# A Nanobody Against Acylphosphatase

The starting design is a nanobody (VHH) of 118 residues that sits against a largely helical face of acylphosphatase from Pseudomonadota. All structures and outcomes described here are computed predictions, and none has been measured in an experiment.

Target sequence: MKSCRRCVISGRVQGVYFRQGTLEQAEKCGVKGWVRNLNNGDVECVICGDNEALEQLMTWLHQGPPSAHVVKMESSDIPWEEHTGFSIRR

Starting design: ELQLVESGGGLVQAGGSLTVSCAASGRTISKSVTGWSRQAPGKERELVAVIYLLFDPNYADTVKGRFTISRDNAKNTLYLQMNSLKPEDTAMYYCAALKDPRTFSWYWGQGTQVTVSG

Computed backbone of the complex, before any changes:
């Protein structure tokens, strides 16, 4: 079963390879969508794919890359969006 | 019902090695994200290793290169091999299975004590 979710990750999450790490993990598990830095210091992403892959990616997002320190992640279900791959957005 | 029972803890000298195990029962853990956490006296619980289905395992910086997580699906058992142990590794070690990725909540076992002396 496939779905899309929006996640906002807070903490020391910018300038620590977070967006690139998210892209790499999404590609490994076949999740599509995008990730971007927000002006308030958070990272935002939309992730679309099989629910099992989303579960694993969301668990990774709580940890982040080695230099990151995630304090909080908020997520919500969103309507399905067609994406052709996974990208870093501005 | 999922039950997680840790074993293999004990006293070990600094520089030594130890493997802790987690026997799961009630259902198969092979389709779950699982891991190990630890809590040292006076410190917050720390997730030290996570094993995924689709990704390489992830490790806390404090244990990277020294600890190895693995899973034996036939035995429904999770392992943590701990090498080059330091006194700082002294903690109660808990087996964990993911409950809800949205809230980052986990099922926990009761823990097994690892004490590193010297």
């Amino acid at each position: 079963m496939k779905s899309c979710r929006r996640c906002v990750i807070s903490g020391r999450v910018q300038g620590v390879y977070f967006r690139q790490g998210t892209l790499e993990q999404a590609e490994k598990c076949g999740v599509k969508g995008w990730v971007r830095n927000l002006n308030n210091g958070d990272v935002e992403c939309v992730i679309c794919g099989d629910n099992e892959a989303l579960e694993q990616l969301m668990t990774w997002l709580h940890q982040g890359p080695p230099s990151a320190h995630v304090v909080k992640m908020e997520s919500s279900d969103i309507p399905w969006e067609e994406h052709t791959g996974f990208s870093i957005r501005r | 019902e999922l039950q997680l029972v840790e074993s293999g803890g004990g006293l070990v000298q600094a520089g030594g090695s130890l493997t802790v195990s987690c026997a799961a029962s009630g259902r198969t853990i092979s389709k779950s994200v699982t891991g190990w956490s630890r809590q040292a006296p006076g410190k917050e619980r720390e997730l030290v290793a996570v094993i995924y289905l689709l990704f390489d395992p992830n490790y806390a910086d404090t244990v990277k290169g020294r600890f190895t997580i693995s899973r034996d699906n036939a035995k429904n058992t999770l392992y943590l091999q701990m090498n080059s142990l330091k006194p700082e590794d002294t903690a109660m070690y808990y087996c964990a299975a993911l409950k809800d990725p949205r809230t980052f909540s986990w099922y926990w076992g009761q823990g097994t004590q690892v004490t590193v002396s010297g």

Numbering runs sequentially along each chain and follows no antibody scheme. The binder's CDR2 sets Y52, L53, L54 and F55 around the target's Q56, with F55 also reaching a second helix at target Q25, K28 and C29. Binder Y52 and N58 hydrogen-bond to target Q63. From CDR3, L98, P101, R102, F104 and W106 lie along target E55, M58, T59 and H62, while V33 of CDR1 touches target Q56.

Each variant is made from the best design so far, called the template, and is compared with it.

## The CDR2 cluster and the tip of CDR3

The edit L54->G ranks worse than the starting design. In CDR2, L54 rests against target C29 and makes a backbone hydrogen bond to target Q56, whereas the variant cannot be placed reliably. Glycine could still form that bond, so the likely cost is lost nonpolar contact or a looser loop.

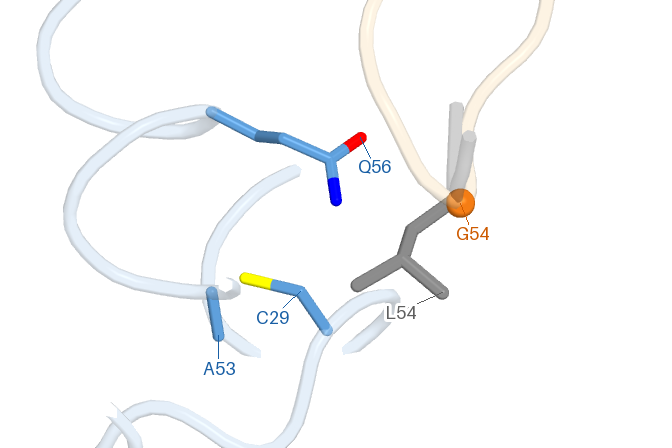
L54->G is overlaid on the template's pose, with the old side chain in gray, the new residue in orange and target C29, A53 and Q56 in blue. The close-ups each come from a single predicted structure, whose polar contacts are dashed; only those that persist from model to model count as bonds in the text.

In CDR3, F104->G is predicted to destabilize the complex. The phenyl ring covers target T59 and H62, and without it no dependable binding mode emerges. Glycine presumably leaves this stretch of helix uncovered.

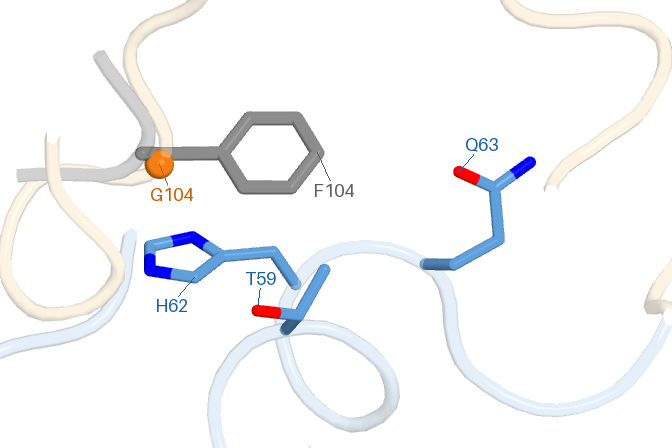
F104->G is shown beside target T59, H62 and Q63.

Y52->H is computed to be unfavorable. This CDR2 tyrosine lies against target Q56, T59 and W60 and hydrogen-bonds to Q63. The variant's placement is uncertain, but histidine's smaller, more polar ring probably cannot span the same surface.

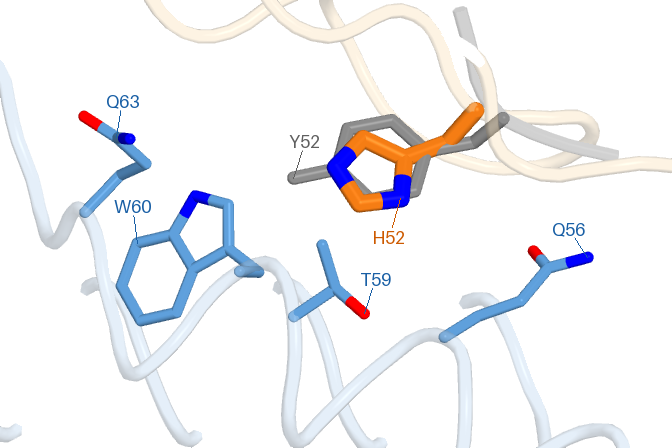
Y52->H appears with target Q56, T59, W60 and Q63.

The F104->R variant ranks lower. Arginine is long enough to reach target T59 and H62, yet no convincing arrangement is found. A flexible, charged side chain seems a poor substitute for the ring's nonpolar face.

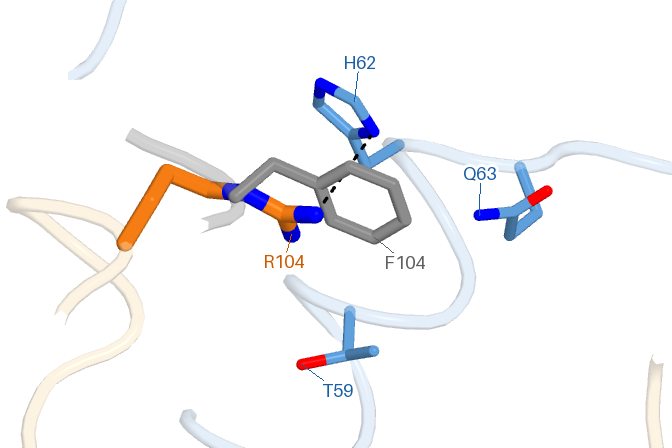
Target T59, H62 and Q63 are drawn around F104->R.

F55->W is predicted to diminish binding. The binder's F55 nestles between the helices, among target Q25, K28, C29, Q56, L57 and W60. Tryptophan keeps the aromatic character but leaves the complex poorly defined, which suggests that the site has little room for a larger ring.

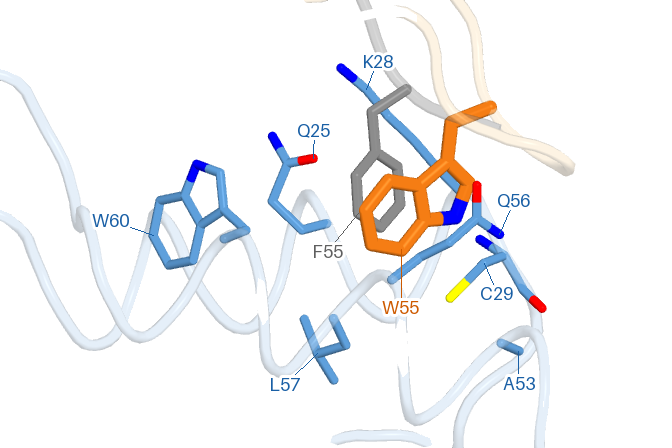
F55->W is shown among target residues including Q25, K28, C29, L57 and W60.

With F104->P, the design ranks worse. The ring's contacts with target T59 and H62 give way to an uncertain fit. Proline is nonpolar, but it is probably too short to cover them, and it may also bend CDR3 out of shape.

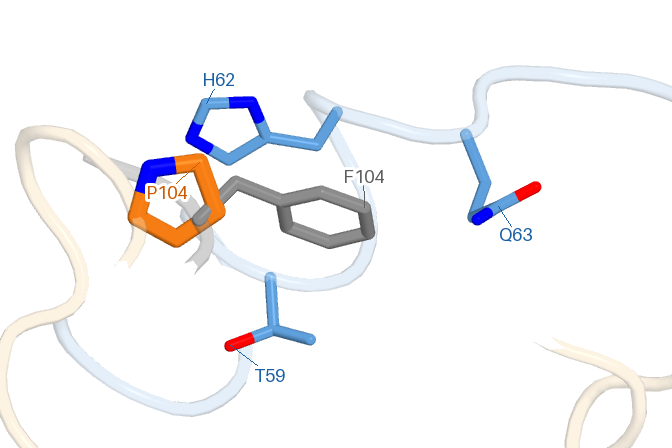
F104->P appears next to target T59, H62 and Q63.

Y52->W is predicted to destabilize the complex, and the variant has no trustworthy placement. The indole may crowd target Q56, T59 and W60, and it lacks the hydroxyl that tyrosine can offer Q63. Taken with the histidine result, this suggests that an aromatic ring alone is not enough here.

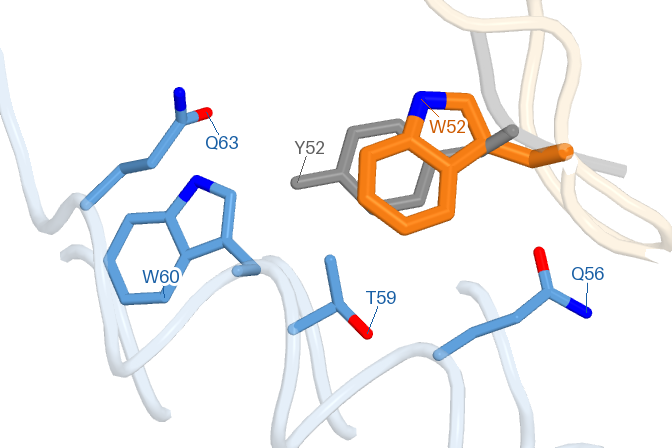
Y52->W is drawn with target Q56, T59, W60 and Q63.

The CDR3 edit P101->K is computed to be unfavorable. Proline contacts target E55 and M58, and its backbone hydrogen-bonds to target H62. Lysine could in principle pair with E55, but no well-defined complex results, perhaps because the loop relies on proline's rigidity.

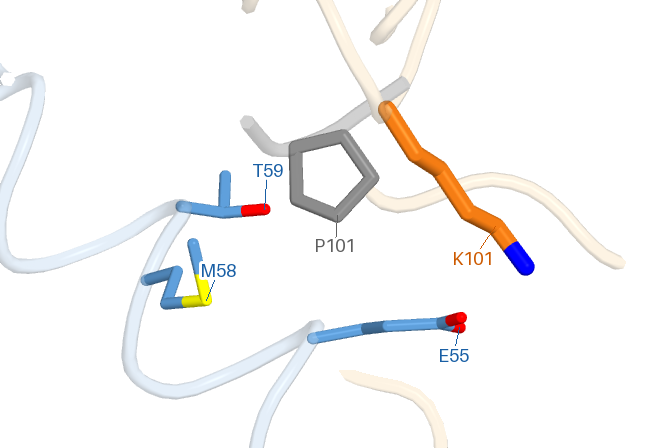
P101->K is shown near target E55, M58 and T59.

## Around the target's Q56 and E55

L53->P ranks far better than the starting design and becomes the template. Leucine touches target Q56 and makes a backbone hydrogen bond to it; proline keeps the contact but loses the bond. Elsewhere, binder F104 gains a contact with target Q63. These small changes hardly explain so large a gain, though proline may hold CDR2 in a shape that suits the helix.

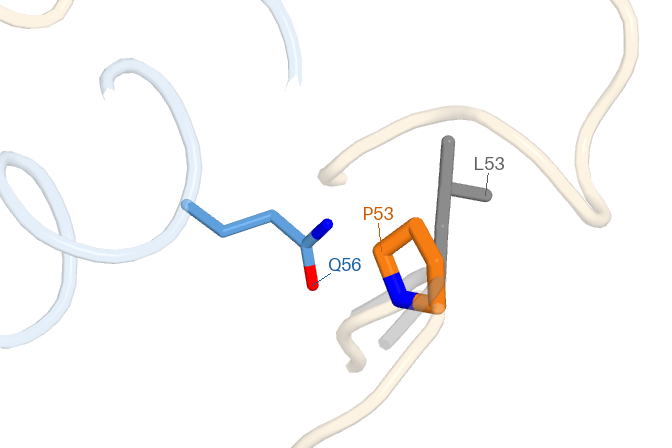
L53->P is shown against target Q56.

On this template, L54->K is predicted to diminish binding sharply. Leucine now touches both C29 and Q56 of the target and retains its backbone bond to Q56, while the lysine variant cannot be positioned with confidence. As with glycine, a branched nonpolar side chain is lost, and a positive charge near target K28 may add to the cost.

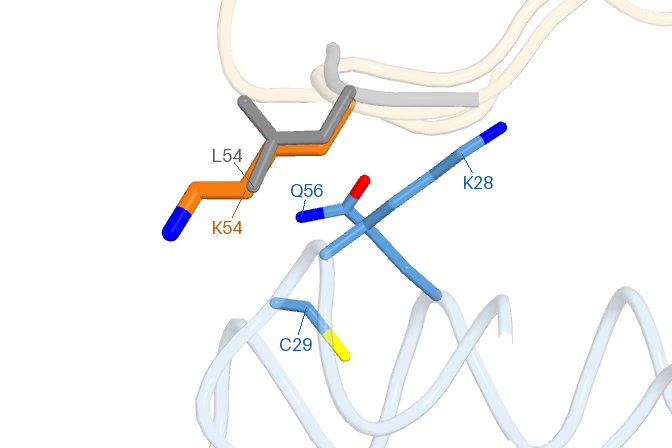
L54->K is overlaid on the template's pose near target K28, C29 and Q56.

L98->I ranks higher and is carried forward with P53 in the new template. Both isomers lean on target E55 from CDR3, and the variant adds a backbone hydrogen bond between binder R102 and target H62. Isoleucine branches closer to the backbone, which may adjust how the rest of the loop meets the helix.

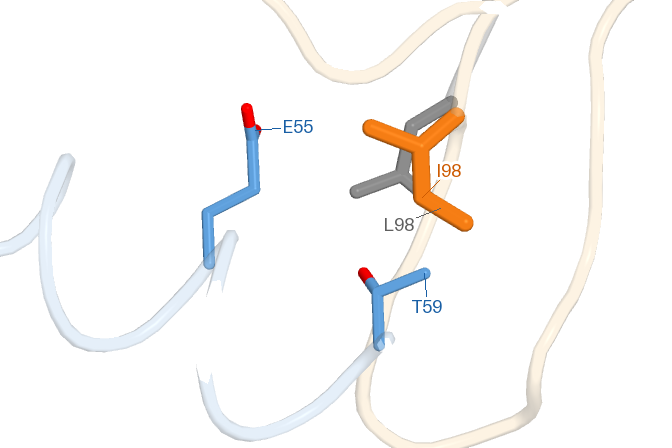
L98->I appears beside target E55 and T59.

## CDR3 along the target helix

F104->L ranks about the same, so the template is unchanged. Phenylalanine touches target T59, H62 and Q63, whereas leucine reaches only H62, and binder Y52 and N58 lose their hydrogen bonds to Q63. A sizeable nonpolar side chain apparently suffices here, and those bonds seem dispensable in this setting.

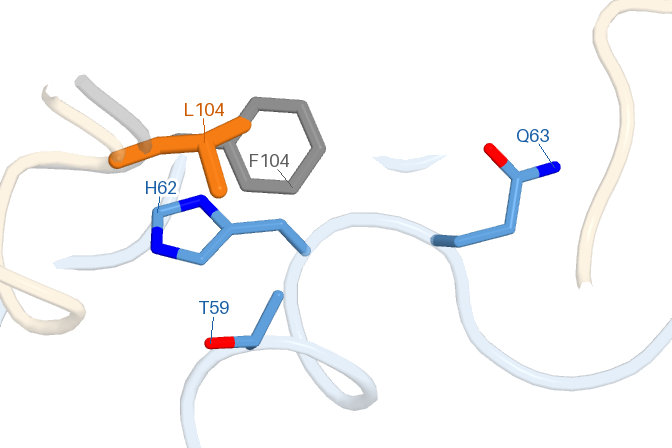
F104->L is drawn with target T59, H62 and Q63.

W106->N is computed to be strongly unfavorable. The tryptophan lies against target T59, and with asparagine the binder has no reliable orientation. The broad indole may shield that part of the helix or support CDR3 itself, roles that a small amide would fill poorly.

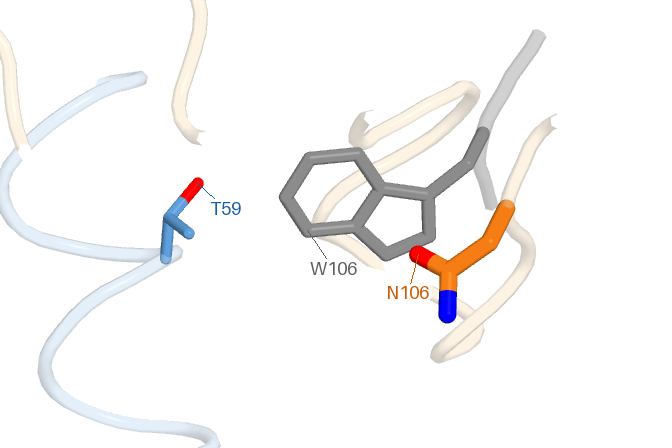
W106->N is shown next to target T59.

The R102->Y variant ranks lower. Tyrosine preserves the contact with target M58 and the backbone bond to H62, and it adds a contact with target R5, so the contacts do not explain the decline. Arginine's charge may suit nearby target D77, although the salt bridge they form in the starting design is absent from this template.

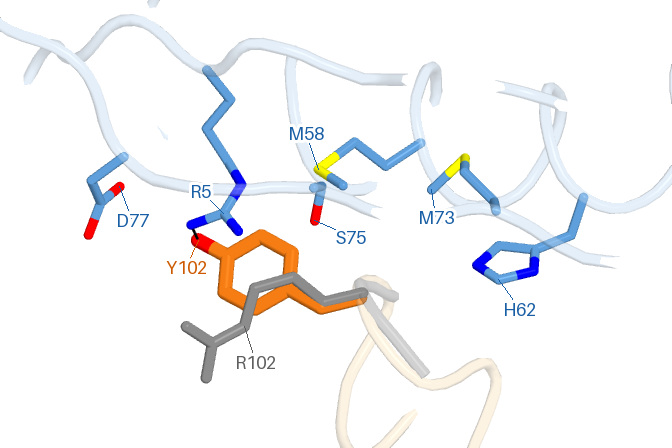
R102->Y appears among target R5, M58, H62, M73, S75 and D77.

I98->H is predicted to destabilize the complex severely. Isoleucine sits against target E55, but the histidine variant yields no credible arrangement. Although glutamate is charged, its side chain has a nonpolar stem, which leucine and isoleucine may match better than a polar ring does.

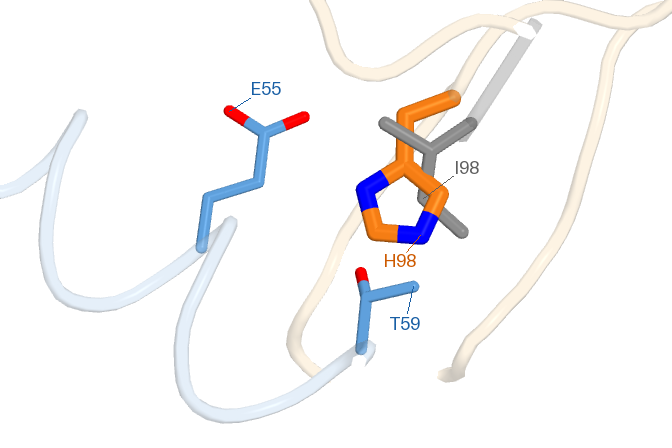
I98->H is shown with target E55 and T59.

T103->K leaves the ranking essentially unchanged and is not kept. Threonine and lysine alike only graze target H62. This side chain probably faces mostly toward solvent, where added length and charge matter little.

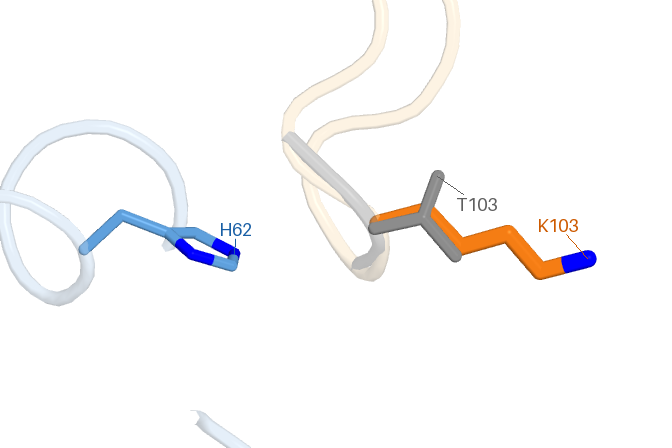
T103->K is drawn near target H62.

F104->Q ranks far worse. Glutamine still touches target T59 and H62 and even hydrogen-bonds to both, but it no longer meets Q63. Binder Y52 and N58 lose their bonds to target Q63, and binder R102 loses its backbone bond to target H62. Since the leucine variant gives up the same Q63 bonds without penalty, the likelier causes are the polar side chain and the disturbed CDR3 backbone contact.

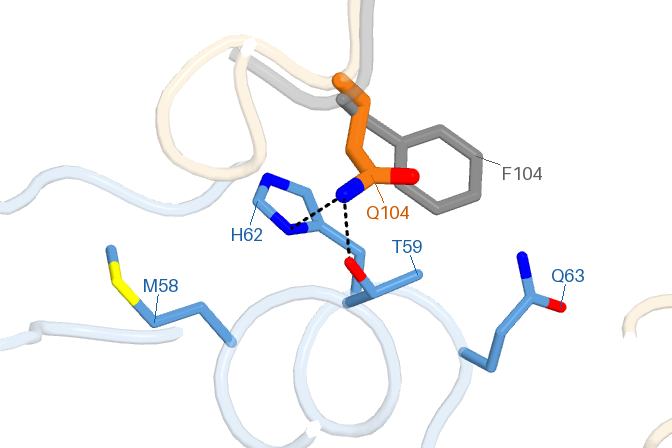
F104->Q appears with target M58, T59, H62 and Q63.

## The interface as a whole

The best design carries L53->P and L98->I. It ranks far better than the starting design, and its interface is predicted with confidence.

Final design: ELQLVESGGGLVQAGGSLTVSCAASGRTISKSVTGWSRQAPGKERELVAVIYPLFDPNYADTVKGRFTISRDNAKNTLYLQMNSLKPEDTAMYYCAAIKDPRTFSWYWGQGTQVTVSG

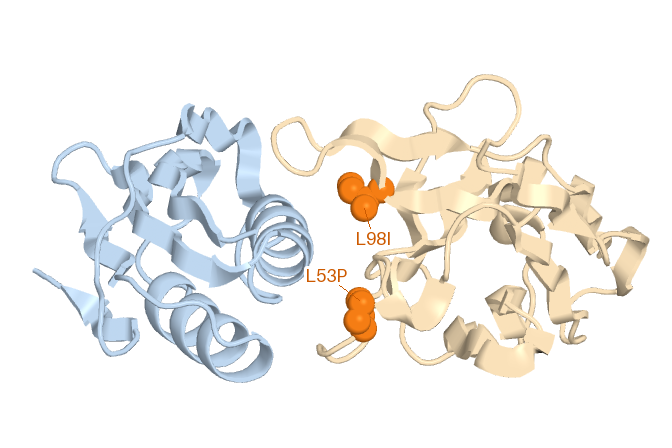
The final complex is shown with the target in pale blue, the binder in pale orange and the side chains that differ from the start as orange spheres.

Against this target, the predictions favor nonpolar and aromatic side chains laid along the helix from E55 to Q63, even though many of its residues are polar. In the binder's CDR2, they favor tyrosine at 52, proline at 53, leucine at 54 and phenylalanine at 55, where the ring fits between the helices. In CDR3, they favor isoleucine at 98, proline at 101, arginine over tyrosine at 102, phenylalanine or leucine at 104, and tryptophan at 106. Position 103 accepts either threonine or lysine. Both retained edits leave their side chains against the same target residues as before, which suggests that loop shape matters alongside direct contact.

The predictions disfavor enlarging the binder's rings at 52 or 55 to tryptophan, cutting 54 or 104 down to glycine, and placing proline at 104. They also disfavor the polar or charged replacements tried at 52, 54, 98, 101, 104 and 106. At 104 in particular, new hydrogen bonds are not computed to make up for the loss of a well-fitted nonpolar side chain.